# Reviewing a helical minibinder against a Bacillota fucosidase-domain protein

A tyrosine near the start of the target chain presents its aromatic ring from a β-strand, in a site built from strands and neighbouring loops. The target is an alpha-L-fucosidase C-terminal domain-containing protein from Bacillota, possibly just one domain of it, and the binder is a 93-residue helical miniprotein. All structures and outcomes here are model predictions, not laboratory measurements.

Target sequence: MRYTVNNNAIYATVLNYPENGQVKLTSFAKKDPCFVPCFHGIIKDIVALGFDEEIKWNHSTDALEISTTTIHSELPVVFKIILD

Starting binder: SKEAVVPAAYAVVAKTFAKTFKGKAKKVKKKGGKFGDMLKIANKLAEEYSDKVIDRAGKKVKMSDAEREMYKEAAVNAHIMAAVNLANEVANS

Every mutation is in the binder. Each trial is built on and compared with the current lead, initially the starting design.

## 1. M81R and A82M

On helix 3, binder M81 rests among target Y3, S27, F28 and F39, while A82 grazes target P37. The pair is likely a major setback. No reliable bound structure emerges. Burying a charge among aromatic rings is a plausible cause, though the larger residue at 82 could also crowd the loop.

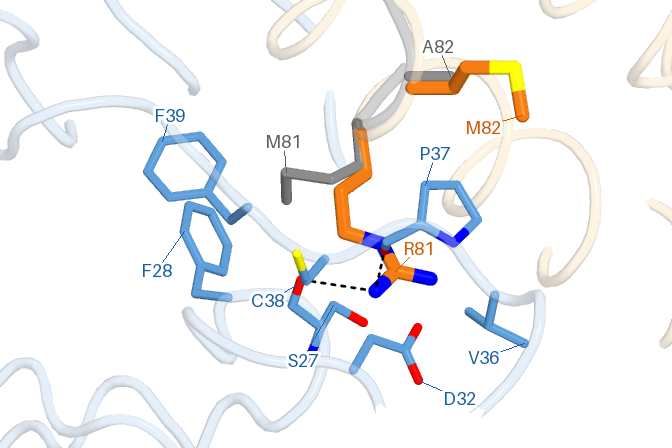
M81R and A82M near target F28, P37 and F39, with old side chains gray, new ones orange and target residues blue. Here and below, any dashes link polar atoms that lie close in one sampled model; the discussion ignores those that don't recur across predictions.

## 2. P7Y and N43H

Binder P7, on helix 1, touches target F35. N43, on helix 2, lies against target T4 and V5 and hydrogen-bonds to the V5 backbone. Should the binder carry both mutations, its predicted affinity falls sharply. The complex cannot be placed with confidence. Histidine may miss the amide's backbone bond, but the tyrosine's share is unknown.

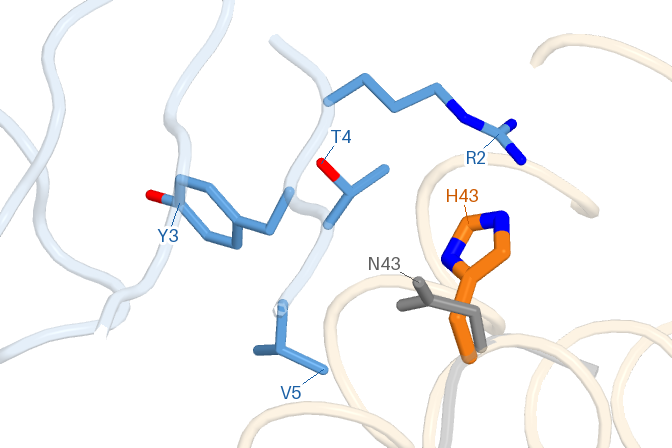
N43H beside target T4 and V5.

## 3. V84F and N85I

On helix 3, binder V84 meets target I10 and F39, and N85 hydrogen-bonds to the backbone of target C38 and H40. Following these mutations, modelled binding is severely impaired. No dependable pose remains. Isoleucine's side chain cannot make those bonds, and phenylalanine may overfill the valine's space.

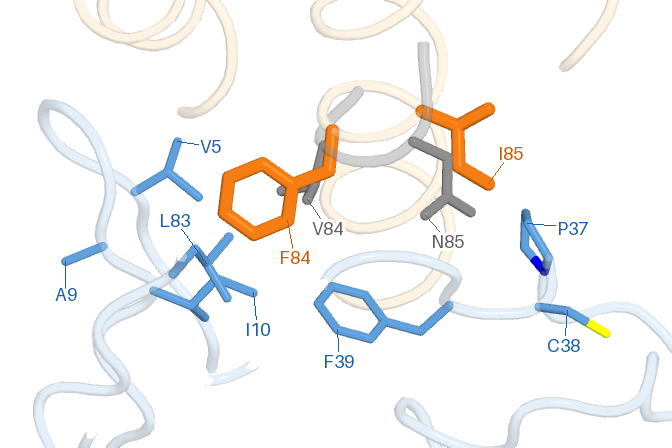
V84F and N85I near target I10, C38 and F39.

## 4. N77L and I80D

Binder N77 hydrogen-bonds to the backbone of target M1 and Y3, and I80, a helical turn away, covers target Y3 and V5. For this pair, predicted binding heads steeply downward. The binding mode becomes uncertain. Both swaps look mismatched, with a hydrocarbon facing polar backbone and a carboxylate facing nonpolar side chains.

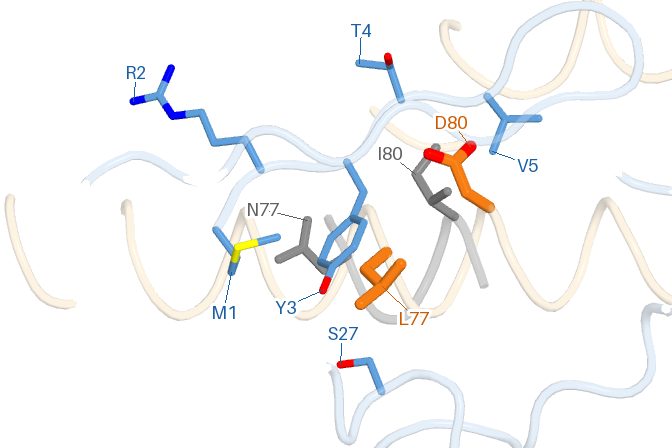
N77L and I80D near target M1, Y3 and V5.

## 5. G36S

Binder G36, on helix 2, only brushes target N7 and N8. G36S is likely a wash. Serine settles against N7, and binder E69 gains a salt bridge with target R2, yet neither brings a clear benefit. There seems to be room for a small side chain, but the lead keeps glycine.

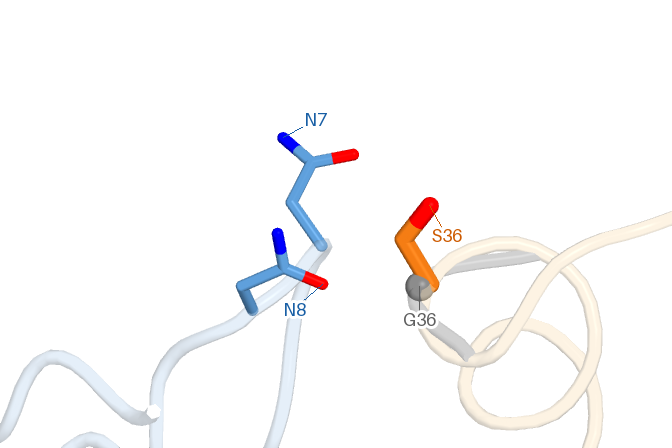
G36S beside target N7 and N8.

## 6. Y10L and L39Y

Binder Y10, on helix 1, skims target F35 and P37, while L39, on helix 2, sits against target V5. With both mutations, expected affinity falls. No trustworthy pose is found. Tyrosine may be too bulky beside V5, or leucine too short to reach the loop.

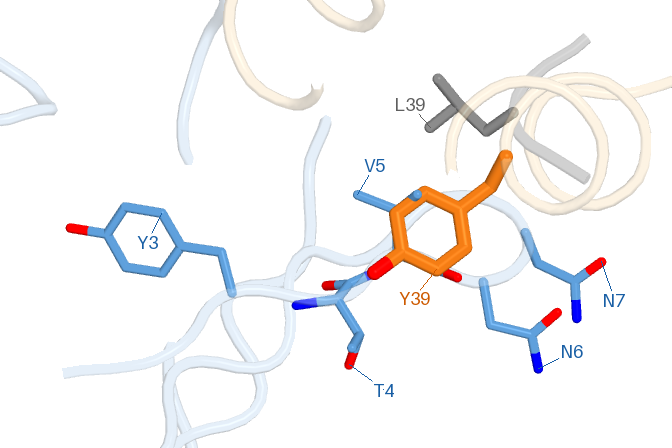
L39Y near target V5, with the variant laid onto the earlier design's pose.

## 7. F35Y and A74V

Binder F35, on helix 2, contacts target N8 and L83, whereas A74, on helix 3, has no consistent partner. Following this pair, the modelled complex shows impaired binding. Its geometry is uncertain. The added hydroxyl may sit poorly near L83, or β-branched valine may strain the helix.

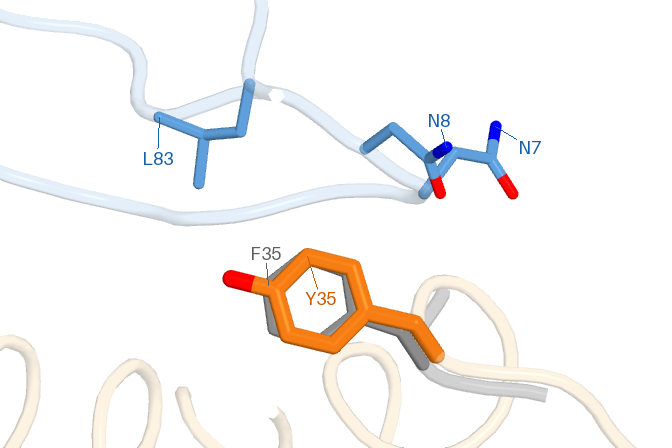
F35Y near target N8 and L83.

## 8. A78N and A82S

On helix 3, binder A78 touches target V36, and A82 just reaches target P37. The predicted direction for these mutations is upward. N78 spans V36 and P37, and S82 sits more closely against P37. Modestly larger side chains seem to fill the gap beside this loop, though neither can be credited alone. Both enter the current lead.

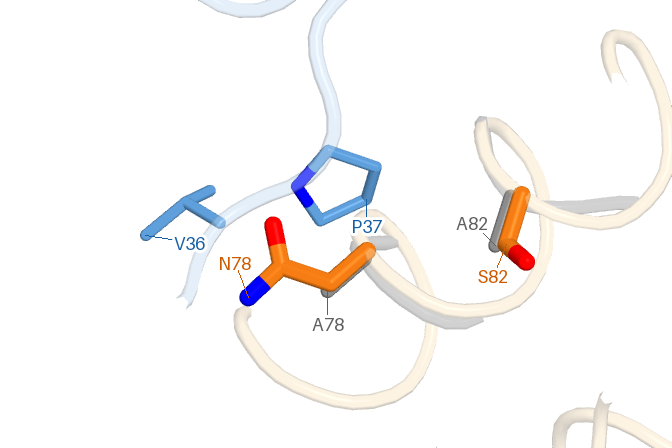
A78N and A82S against target V36 and P37.

## 9. L39E

Binder L39 provides nonpolar cover for target V5. L39E is likely a setback. Glutamate still meets V5, reaches target N6 and hydrogen-bonds to the backbone of N7 and N8. However, binder F35 loses target L83, N43 loses T4, and I80 loses V5. The new bonds apparently do not repay the disturbed packing and the cost of stripping water from a charge.

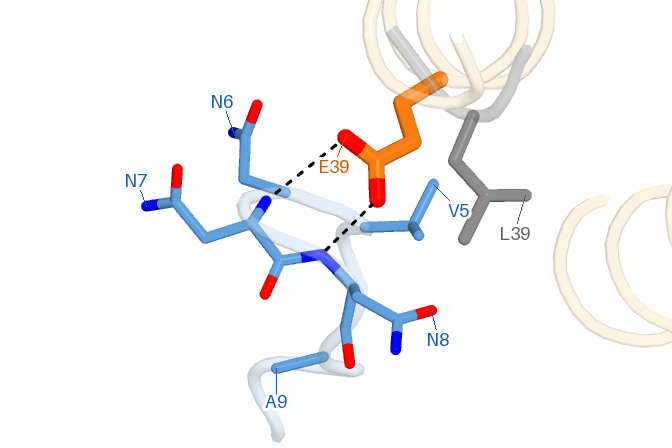
L39E near target V5, N6, N7 and N8.

## 10. Y10L

In the current lead, binder Y10 lies against target P37. Should the binder carry Y10L, its predicted affinity drops. Leucine only grazes target F35, and binder S82 also loses P37. Aromatic rings pair well with proline, so the tyrosine may help seat this loop.

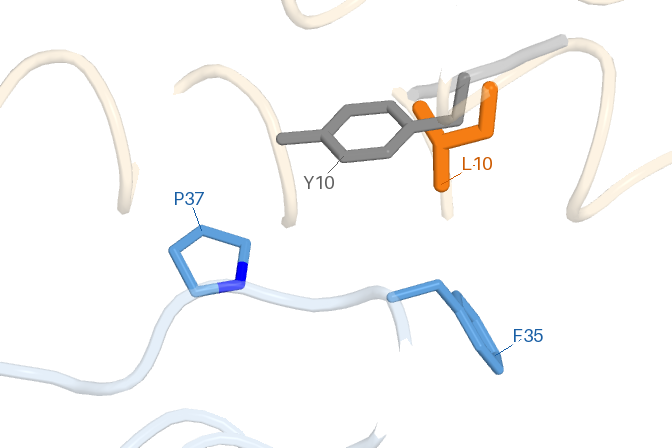
Y10L near target F35 and P37.

## 11. N77V

Binder N77 touches target Y3 and bonds to the backbone of M1 and Y3. Following N77V, computed binding is greatly weakened. Valine keeps the Y3 contact but loses the hydrogen bonds, while binder I80 parts from target V5 and V84 from I10. The amide probably holds helix 3 in register, which would also fit the N77L result in trial 4.

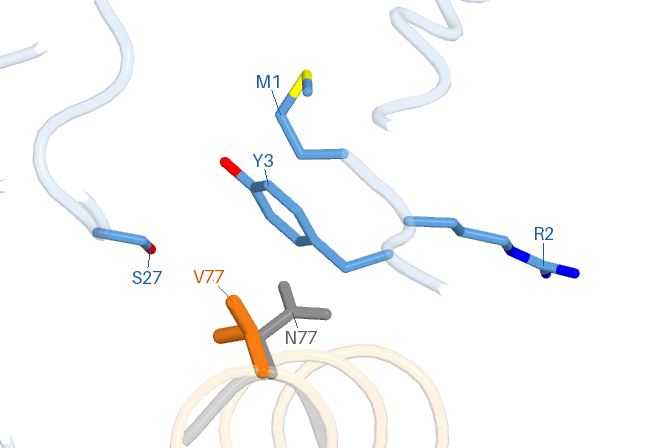
N77V beside target M1 and Y3.

## 12. G36S and A42L

On helix 2, binder G36 lightly touches target N7 and N8, and A42 skims target V5. Together, the mutations send predicted binding sharply downward. S36 meets N7 and L42 presses on V5, but binder I80 loses V5. Since G36S alone is neutral on the starting design, suspicion falls on the leucine, which may displace I80.

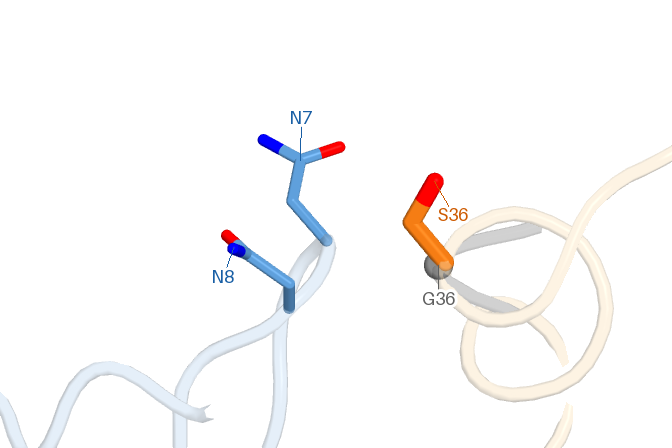
G36S near target N7 and N8.

## 13. A11R and G36S

Binder A11, on helix 1, makes no lasting target contact, and G36 again brushes target N7 and N8. This pair is likely an improvement. R11 lies against target F35, and S36 against N7. Arginine's long chain and flat charged tip suit an aromatic ring. Trial 5 points to R11 as the likelier contributor, but it is never tried alone. Both mutations join the current lead.

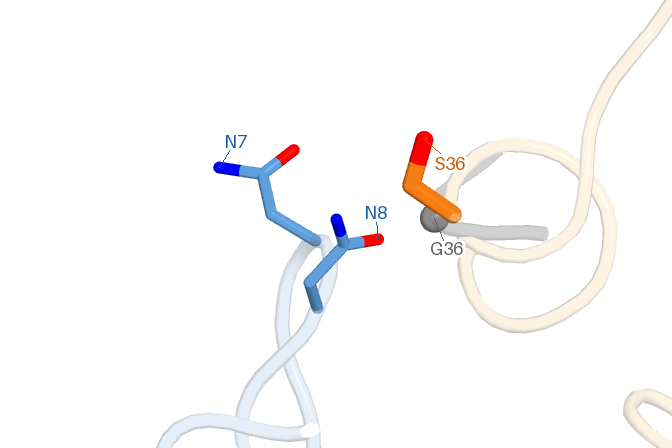
G36S alongside target N7 and N8.

## 14. Y10S and E73Q

Binder Y10 rests on target P37, and E73, on helix 3, forms a salt bridge with target R2. With both replaced, expected affinity declines. S10 makes no regular contact, while Q73 still touches and hydrogen-bonds to R2 without the charge pairing. Losing the ring echoes trial 10, so the salt bridge's own value remains open.

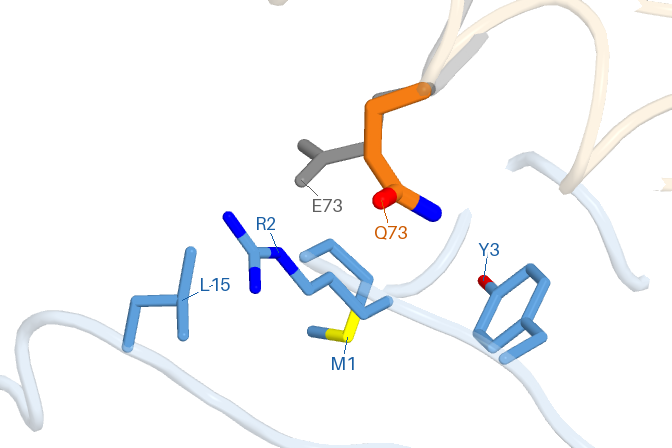
E73Q beside target R2.

## 15. F35L and S36D

Binder F35 sits against target N8 and L83, and S36 against N7. Following these mutations, the modelled complex binds less well. D36 touches N7 and N8 and bonds to the N8 backbone, and binder E69 gains a salt bridge with target R2. L35, however, loses L83 and scarcely reaches N8. As in trial 9, polar gains may not offset lost packing, though the aspartate could itself be costly.

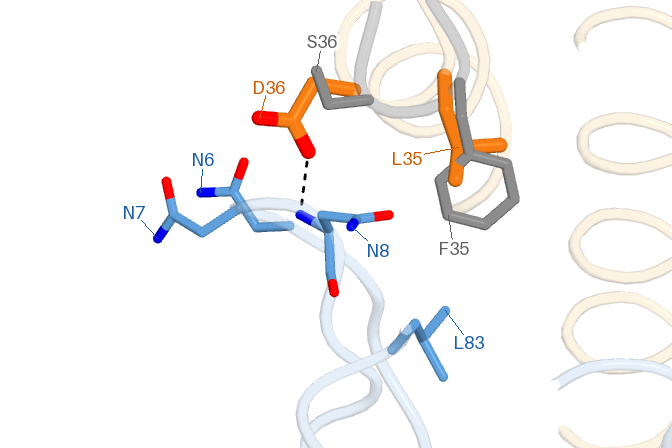
F35L and S36D near target N7, N8 and L83.

## 16. F35L and N43E

Binder F35 contacts target N8 and L83, while N43 touches target T4 and bonds to the V5 backbone. The predicted effect of this pair is strongly downward. No credible pose results. Glutamate is longer, charged and unable to donate a side-chain hydrogen bond. As with histidine in trial 2, a lost fit to the backbone is plausible, but F35L may share the blame.

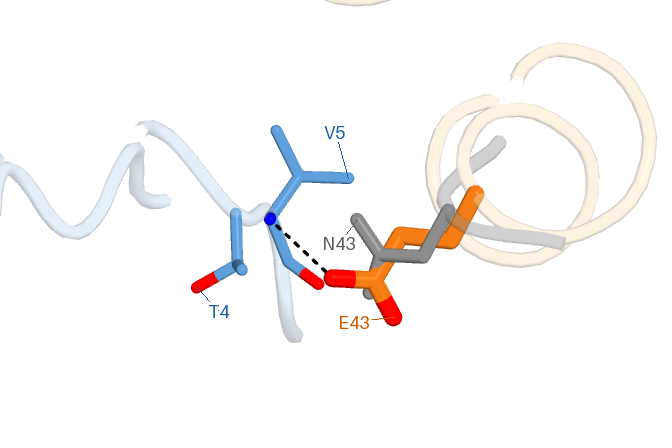
N43E near target T4 and V5.

## 17. P7M

In the current lead, binder P7 no longer holds a regular target contact. P7M is likely an improvement. Methionine reaches target V36, probably because its long, flexible, nonpolar chain suits the valine's surface. Removing proline may also steady helix 1. The mutation is kept.

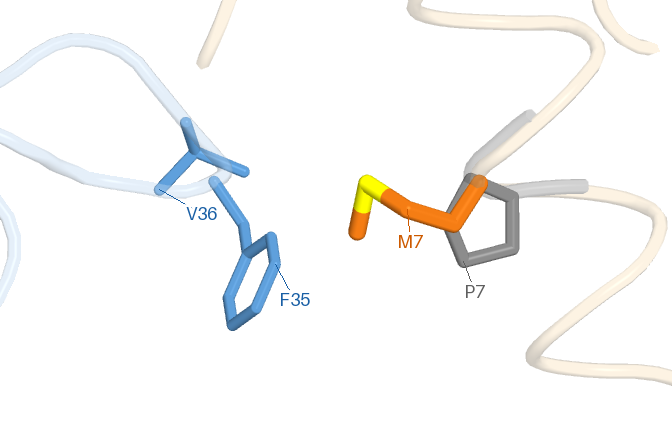
P7M near target F35 and V36.

## What this target wants

The best design comes from trial 17 and carries P7M, A11R, G36S, A78N and A82S. Its interface is confidently modelled, and it is predicted to bind far better than the start.

Final binder: SKEAVVMAAYRVVAKTFAKTFKGKAKKVKKKGGKFSDMLKIANKLAEEYSDKVIDRAGKKVKMSDAEREMYKEAAVNNHIMSAVNLANEVANS

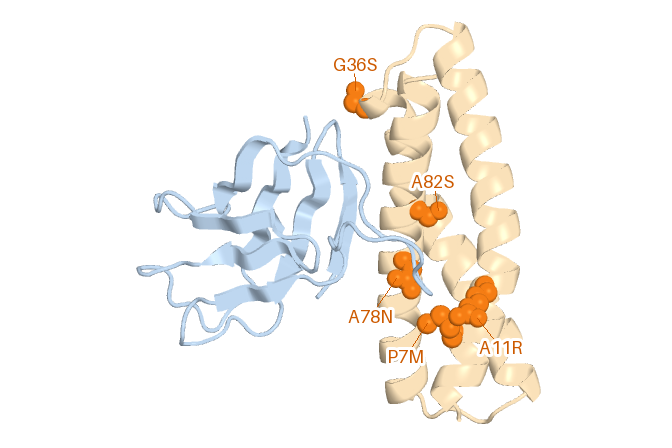
The final complex, with the target pale blue, the binder pale orange and side chains that differ from the start shown as orange spheres.

The predictions favor asparagines facing exposed target backbone: binder N77 at M1 and Y3, N43 at V5, and N85 at C38 and H40. The evidence is firmest for N77, since the others change only in pairs. Binder E73 supplies an acidic partner for target R2.

Around these bonds, they favor keeping nonpolar side chains of the original size. Binder M81 sits among target Y3, F28 and F39, L39 and I80 cover V5, V84 meets I10, and F35 reaches L83.

The gains cluster at the target's F35–P37 loop. There the predictions favor nonpolar M7, aromatic Y10 and compact polar N78 and S82 on the binder. R11 belongs to an improving pair, but its contact with target F35 is not evident in the final complex. Serine at binder position 36 appears tolerated.

The predictions argue against charges at binder positions 39, 80 and 81, extra bulk at 42, and losing the rings at 10 and 35, although only 10 and 39 are tested singly. Above all, they disfavor replacing the backbone-binding amides or gaining a new contact at the expense of neighbouring packing.